The target is Coil containing protein, with this sequence: MAIKTLNKYRDSKGEEHLIAEMKTAKLTKAYQSNFAKLKTVKRAIKVKGYANPVQERRVKELDLVVKSLKAELVIRNPFDLDGILNHGI

The starting antibody Fv, with its heavy (H:) and light (L:) chains each numbered sequentially, is: VH: EVQLVESGGGLVQPGGSLKLSCAASGFNLRIYFYHWVRQASGKGLEWVGRIESKAADYATAYAASMRGRLTISRDDSKNTAFLQMNSLKSDDTAMYYCVIQRSPESTQWGQGTLVTVSS VL: DIVMTQSPLSLSVTPGEPASISCRSSQSLLVFDEFTMLEWYLQKPGQSPQPLIYLASDRFSGVPDRFSGSGSGTDFTLKIIRVEAEDAGTYYCMQSLQPPFTFGQGTRLEIK

The predicted pose of the binder on its target:
Amino acid sequence: MAIKTLNKYRDSKGEEHLIAEMKTAKLTKAYQSNFAKLKTVKRAIKVKGYANPVQERRVKELDLVVKSLKAELVIRNPFDLDGILNHGI
Amino acid sequence: EVQLVESGGGLVQPGGSLKLSCAASGFNLRIYFYHWVRQASGKGLEWVGRIESKAADYATAYAASMRGRLTISRDDSKNTAFLQMNSLKSDDTAMYYCVIQRSPESTQWGQGTLVTVSS
Amino acid sequence: DIVMTQSPLSLSVTPGEPASISCRSSQSLLVFDEFTMLEWYLQKPGQSPQPLIYLASDRFSGVPDRFSGSGSGTDFTLKIIRVEAEDAGTYYCMQSLQPPFTFGQGTRLEIK
């Protein structure tokens, strides 16, 4: 069963990109940045001991974005994929 | 569904050159990768190289045994990939398959084109 | 280069009986503790290879559910629960973790 993923990504400038057409360097940076954001929100929830509705939605949104960018990186299988995906862990 | 037709195979002398073509038809092929895989008669499969999409700056990778003698290129306006082979040796004799791939689950193989290197 | 080793290299099976083909890699094919970069292909006599399995266990579209892949890290298995005559051919595993991508030697499946 294929993982549900987005076909578009909105960057920090508000511009939409087709994920399949994003340059690999930009895709890598987008993945790593959004993965770091996801970790930050999850860490804040863990410290507080619960998630409010805003945080719950944010985690779901970031998780979907991260999964979508990761799926494209796996498709492309760039050199050192494991290093790319584990960056900032 | 993607359809592939390889062409350009034939008989060539050792030291010669040959350019193979892989003509593809289908939707939005500019995001697909092209691989070349070869198979000597009665032998197993050997990956030769690949060319990635424009989004990956058409990055190429090659098998070590082939590095320096092969160039993979593509022309997205014609939905065609190419394998330029130089300094051909008798052990390059094989069926050469084009493989187009968007993702592991959407891989398509052509029927192959035969290259024979013989004096 | 990642070495892929298949066993057996030849297998003869009675129709309706199970078949099992092993593949071993010289290093782990696991990425991010999530993706196992292994594929299985079937080459029927006189044909080009056709994909069967990706990510070690996922069937390509149109592949019958009698085919299943399993395994982790370095040891992988392709199983056919009830072999049919149309399953005859040579089966290859392939690692897709890193270039150069490499195939096993192949396992020839004959139907008795």

Every structure and effect described here is computed, and none has been measured.

Q: What does H:p.Arg50Ile do to the starting design?

A: Predicted binding is reduced. The edit replaces a long, positively charged side chain in CDR-H2 with a branched hydrophobic one. Neither version settles into a reliable position on the target, so no particular contact explains the difference. The starting design remains the template, the best design so far and the basis for the next mutant.

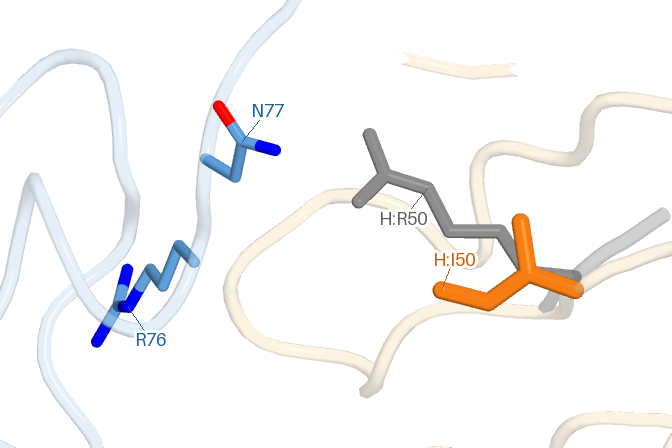
H:p.Arg50Ile near target Arg76 and Asn77, with the old side chain in gray, the new one in orange and target residues in blue. The close-ups each come from a single predicted structure, whose polar contacts are dashed; the description keeps to bonds found in a majority of the models.

Q: How does H:p.Ala56Trp + L:p.Val31Lys fare?

A: The calculation disfavors it. A bulky aromatic ring enters CDR-H2, and a positive charge replaces a small hydrophobic group in CDR-L1. The placement of the antibody is still uncertain, and the two effects cannot be separated. Neither edit is kept.

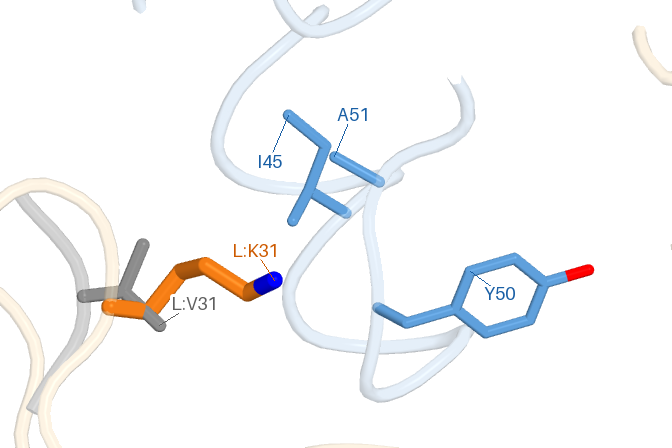
L:p.Val31Lys near target Ile45, Tyr50 and Ala51, with the old binder laid onto the new pose.

Q: What happens with H:p.Arg50Ser + L:p.Phe32Asp?

A: The modelled interaction gets weaker. CDR-H2 trades arginine for a small polar residue, while CDR-L1 trades an aromatic ring for a carboxylate. Together they make the antibody more negative, but without a dependable pose there is no telling whether charge is the cause. The template stays.

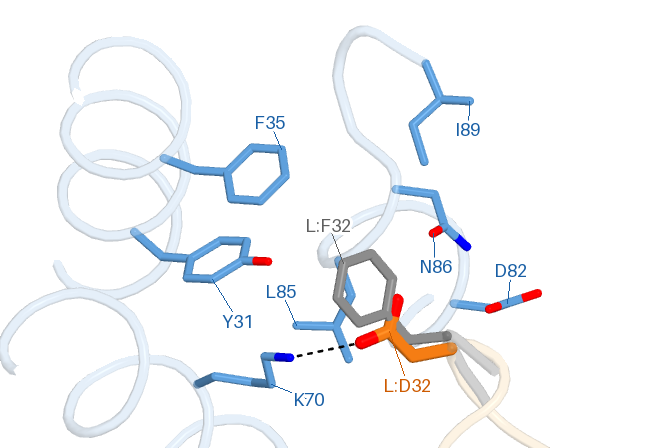
L:p.Phe32Asp with target residues including Lys70, Asp82 and Leu85.

Q: And L:p.Phe32Leu + L:p.Leu97Met?

A: This pair is expected to hurt. Both edits, in CDR-L1 and CDR-L3 respectively, keep the side chain hydrophobic while changing its shape. No trustworthy contacts emerge to account for the result, and the mutant is set aside.

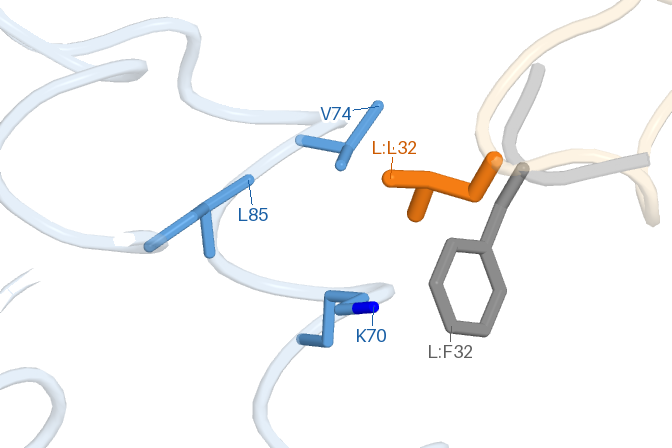
L:p.Phe32Leu near target Lys70, Val74 and Leu85, with the old binder superposed on the new pose.

Q: What is the effect of H:p.Ala55Met + H:p.Arg102Val?

A: Predicted binding falls below that of the template. The first edit lengthens a small side chain in CDR-H2, and the second shortens one in CDR-H3 and removes its charge. The extra hydrophobic character brings no well-defined complex, so the reason remains open. Both edits are dropped.

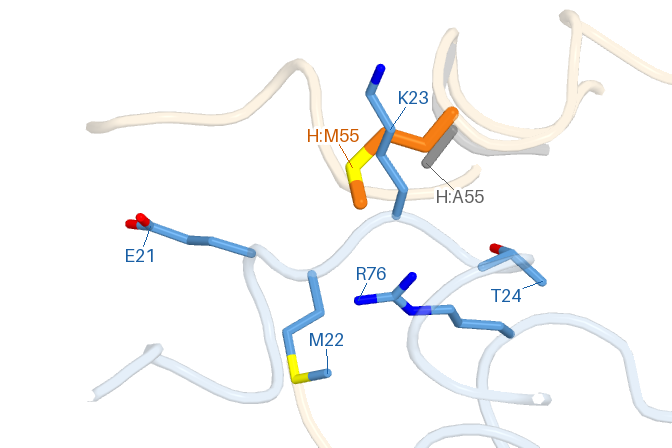
H:p.Ala55Met near target Glu21, Lys23, Thr24 and Arg76, with the old binder laid onto the new pose.

Q: How does H:p.Arg102Leu + L:p.Phe32Met compare with the template?

A: It is disfavored by the calculation. Leucine replaces the same CDR-H3 arginine, and a flexible methionine replaces the rigid ring in CDR-L1. Both mutants lacking H:Arg102 lose ground, which may hint at a role for it, but each carries a second edit and neither docks convincingly. The template is unchanged.

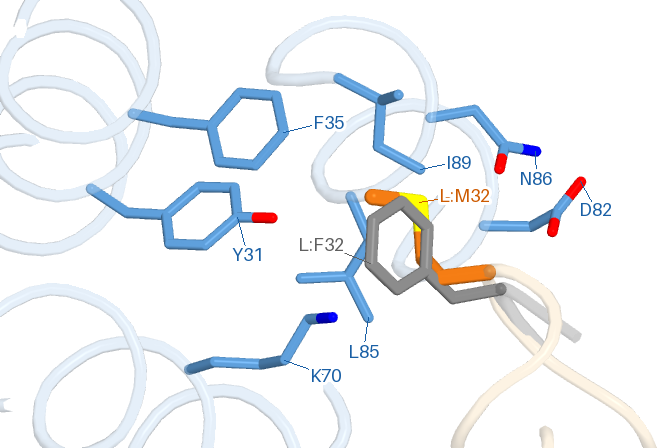
L:p.Phe32Met with target residues including Lys70, Asp82 and Leu85.

Q: What comes of H:p.Arg50Ser + H:p.Ala55Gly?

A: The modelled interaction weakens. Both edits shrink CDR-H2 side chains, and glycine also gives the backbone more freedom. Every mutant that replaces H:Arg50 has done worse, although the unresolved poses offer no structural explanation. The starting design is still the template.

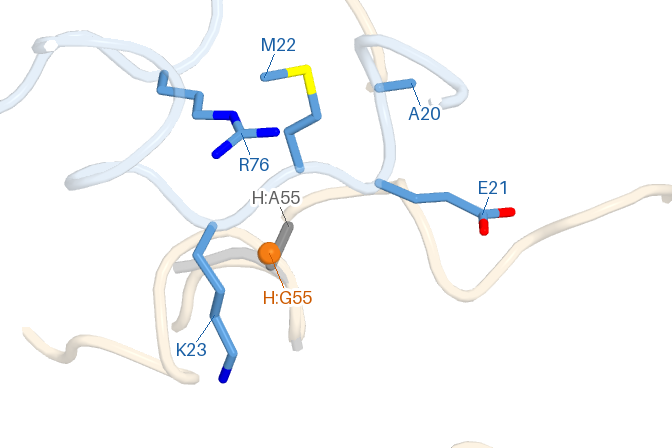
H:p.Ala55Gly near target Ala20 through Lys23 and Arg76.

Q: What does H:p.Pro104Leu + L:p.Phe32Leu do?

A: Predicted binding is greatly improved. Where the template has no settled pose, this mutant has a defined interface. H:Leu104 in CDR-H3 rests against target Ala71 and Ile75, which lie one helical turn apart, and L:Leu32 in CDR-L1 meets target Leu85.

Leucine suits such nonpolar surfaces because it can shield them from water without burying a charge. Removing proline may also let CDR-H3 take a different shape. The same light-chain edit gave no gain when paired with L:p.Leu97Met, which makes the heavy-chain edit a plausible driver, but neither is tested alone. Both enter the new template.

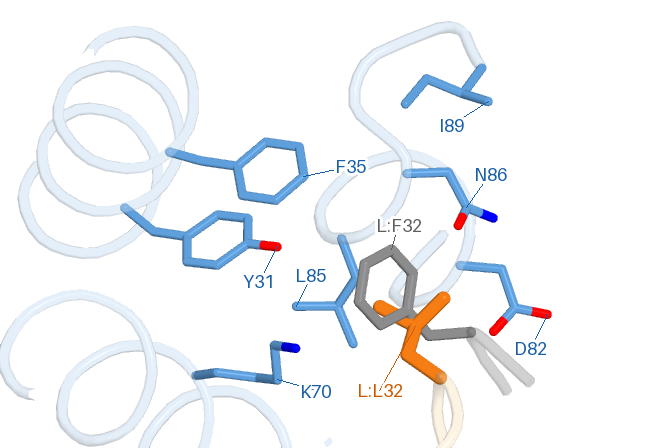
L:p.Phe32Leu with target residues including Lys70, Asp82, Leu85 and Asn86.

Q: What about L:p.Asp58Asn?

A: Predicted binding is essentially unchanged. L:Asp58 in CDR-L2 only grazes the target's N-terminal Met1, Ala2 and Ile3. Asparagine, similar in size but neutral, forms a hydrogen bond to the backbone of Met1. An exposed hydrogen bond often gains little because it replaces one with water, which may be the case here. The template keeps its aspartate.

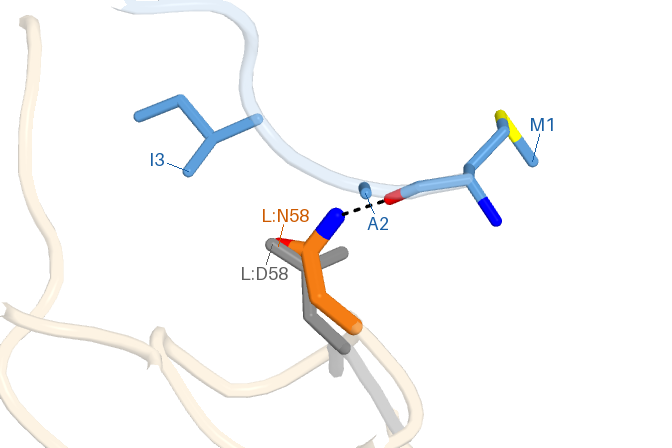
L:p.Asp58Asn beside target Met1, Ala2 and Ile3.

Q: How does L:p.Tyr54Asn turn out?

A: The edit is expected to hurt. L:Tyr54 is a framework residue just before CDR-L2, in light contact with target Ala2 and Ile3, and the shorter asparagine makes no consistent contact with the target. The ring probably supplies useful reach, and it may also support the neighboring loops. Tyrosine is retained.

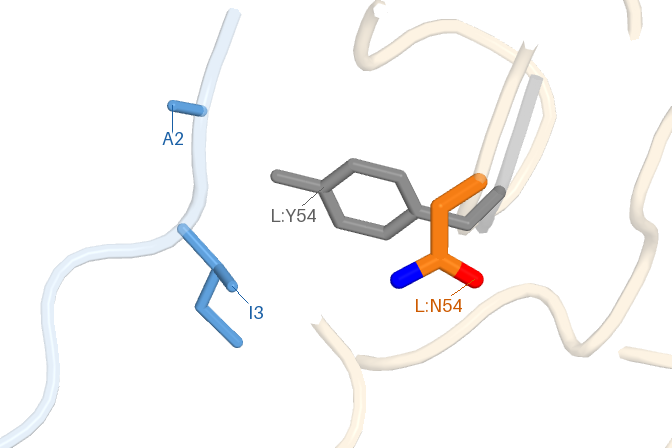
L:p.Tyr54Asn near target Ala2 and Ile3.

Q: What is the result of L:p.Asp58Met?

A: The modelled interaction gets stronger. Methionine lies against target Met1, Ala2 and Ile3, where aspartate made only glancing contact. Elsewhere, the salt bridge between L:Glu34 and target Lys67 disappears, yet the balance is still favorable.

The comparison with asparagine is instructive, since removing the charge alone made no real difference. The likely benefit is a longer, nonpolar side chain that covers these three hydrophobic residues. This mutant becomes the template.

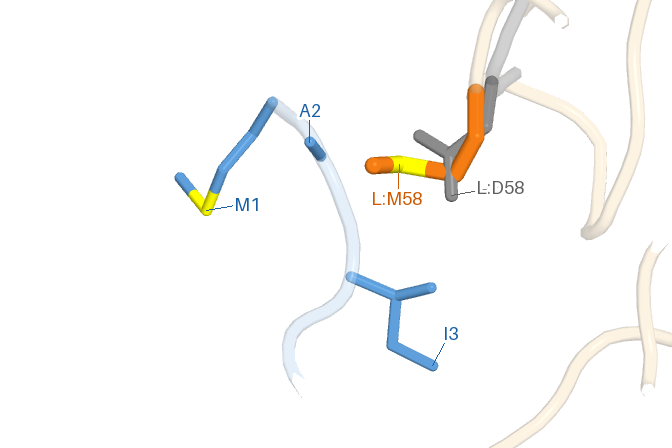
L:p.Asp58Met beside target Met1, Ala2 and Ile3.

Q: Where does H:p.Ile31Thr + L:p.Leu32Phe stand?

A: The calculation rates it about level with the template. In CDR-H1, isoleucine contacts target Leu18, Ala20 and Glu21, while the smaller threonine keeps only the last two. In CDR-L1, the restored phenylalanine reaches target Asp82 and Asn86 as well as Leu85.

A loss at one site may offset a gain at the other, or both edits may matter little. Either way, leucine does not appear essential at L:32 in this setting. Neither edit is carried forward.

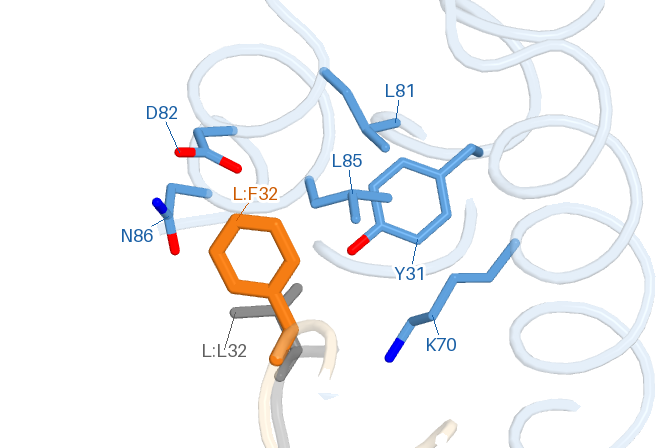
L:p.Leu32Phe with target residues including Asp82, Leu85 and Asn86.

Q: What follows from H:p.Glu52Leu + L:p.Met58Phe?

A: The calculation favors this pair. Each new residue keeps its predecessor's partners: H:Leu52 in CDR-H2 lies against target Arg76, and L:Phe58 covers target Met1, Ala2 and Ile3. Leucine can fit along the hydrocarbon part of an arginine side chain, and phenylalanine offers the N-terminus a broad, rigid nonpolar face.

Contacts also shift elsewhere. H:Arg102 gains a salt bridge with target Glu72, L:Val31 meets target Val74, and L:Leu32 reaches target Lys70. Meanwhile H:Ile31 loses target Leu18, and H:Arg50 gives up its hydrogen bonds to the backbone of target Ile75 and Arg76. The gain may reflect this wider adjustment and cannot be assigned to either edit. Both join the template.

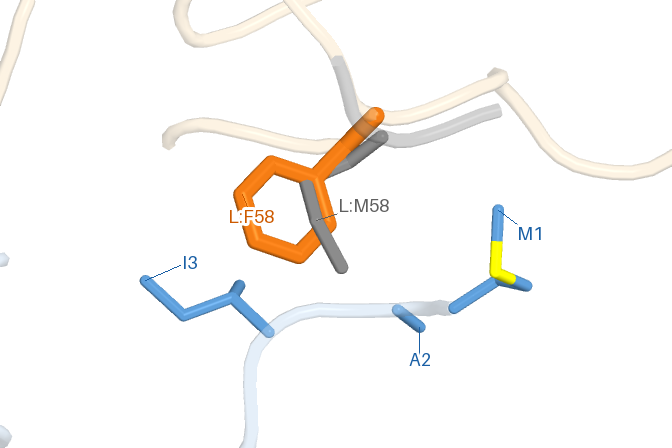
L:p.Met58Phe beside target Met1, Ala2 and Ile3.

Q: What does H:p.Leu104Asp do?

A: Predicted binding is sharply reduced. Leucine sits on target Ala71 and Ile75, whereas aspartate holds no lasting contact with the target. The light chain suffers too: L:Phe35 loses target Lys70, L:Met37 loses target Val74, and L:Tyr54 loses its hydrogen bond to the backbone of target Ile3.

A short, charged side chain is costly to pull out of water onto a nonpolar patch. Because this is a single edit, the spread of the losses suggests that H:Leu104 anchors the surrounding interface. The template keeps it.

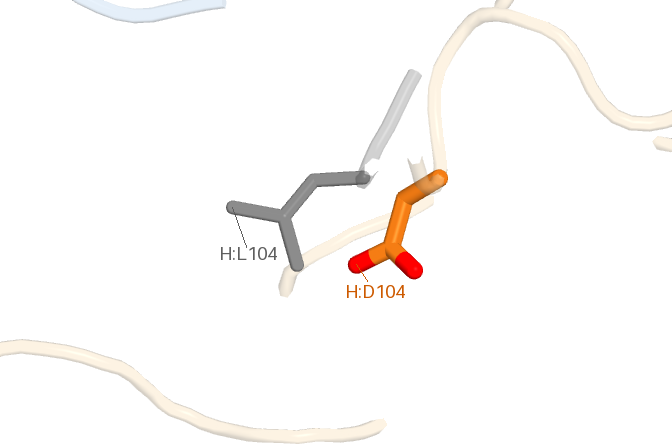
H:p.Leu104Asp, with the old binder laid onto the new pose and no target residue near enough to be drawn.

Q: How does H:p.Phe33Arg + H:p.Ala55Asp fare?

A: The modelled interaction gets weaker. H:Phe33 in CDR-H1 lies against target Ile75 and Arg76. Arginine keeps the Ile75 contact and forms a salt bridge with target Glu72, but it also puts a positive charge close to Arg76. In CDR-H2, aspartate touches target Glu21 as alanine does, but the backbone-to-backbone hydrogen bond with target Thr24 gives way to one from the binder's backbone to Arg76.

The hydrogen bond from the H:Lys54 backbone to target Lys23 also goes, as do the salt bridges from H:Asp57 to Lys23 and from H:Arg102 to Glu72. The new salt bridge thus seems only to replace an existing one, while adding repulsion. The share of each edit is unknown, and neither is kept.

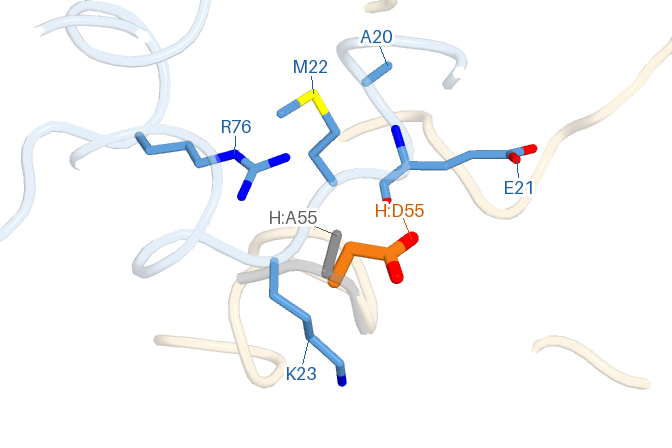
H:p.Ala55Asp near target Ala20 through Lys23 and Arg76.

Q: Which design is best overall?

A: It is the template carrying H:p.Glu52Leu + H:p.Pro104Leu + L:p.Phe32Leu + L:p.Asp58Phe. Its predicted binding is far better than that of the starting design, though the modelled interface is only moderately certain.

Its sequence is: VH: EVQLVESGGGLVQPGGSLKLSCAASGFNLRIYFYHWVRQASGKGLEWVGRILSKAADYATAYAASMRGRLTISRDDSKNTAFLQMNSLKSDDTAMYYCVIQRSLESTQWGQGTLVTVSS VL: DIVMTQSPLSLSVTPGEPASISCRSSQSLLVLDEFTMLEWYLQKPGQSPQPLIYLASFRFSGVPDRFSGSGSGTDFTLKIIRVEAEDAGTYYCMQSLQPPFTFGQGTRLEIK

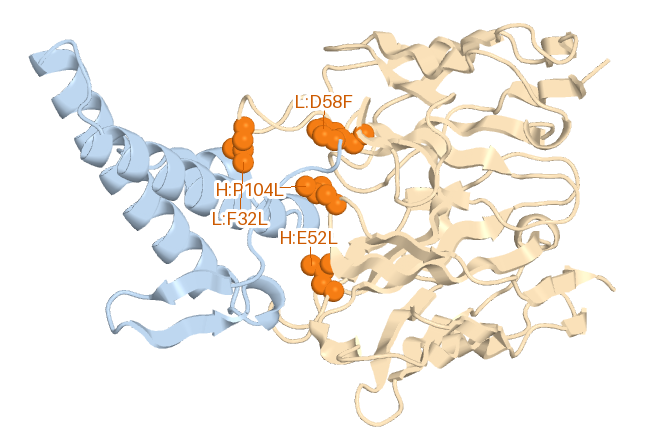
The whole final complex, with the target in pale blue, the binder in pale orange and the side chains that differ from the start as orange spheres.

Q: What does this target want from a binder?

A: Above all, the predictions favor nonpolar cover for the target helix that carries Ala71, Val74 and Ile75. Leucine at H:104 has the clearest support. Around it, H:Phe33 and H:Leu52 meet Arg76, L:Val31, L:Phe35 and L:Met37 gather on Val74, and leucine or phenylalanine at L:32 reaches Leu85. At the target's N-terminus, the predictions favor a large hydrophobic residue at L:58, methionine or phenylalanine, with tyrosine retained at L:54.

Polar contacts complete the model, although none is tested in isolation. H:Arg102 pairs with target Glu72, H:Asp57 with Lys23 and L:Glu34 with Lys70, while the backbones of H:Lys54, H:Ala55 and L:Leu97 form hydrogen bonds with target Lys23, Thr24 and Asn77, respectively.

The calculations argue against aspartate at H:104, against shrinking L:Tyr54 to asparagine, and against introducing arginine at H:33 together with aspartate at H:55. Here an added hydrogen bond or salt bridge does not ensure a predicted gain, and the favored designs extend hydrophobic contact while keeping the central anchor in place.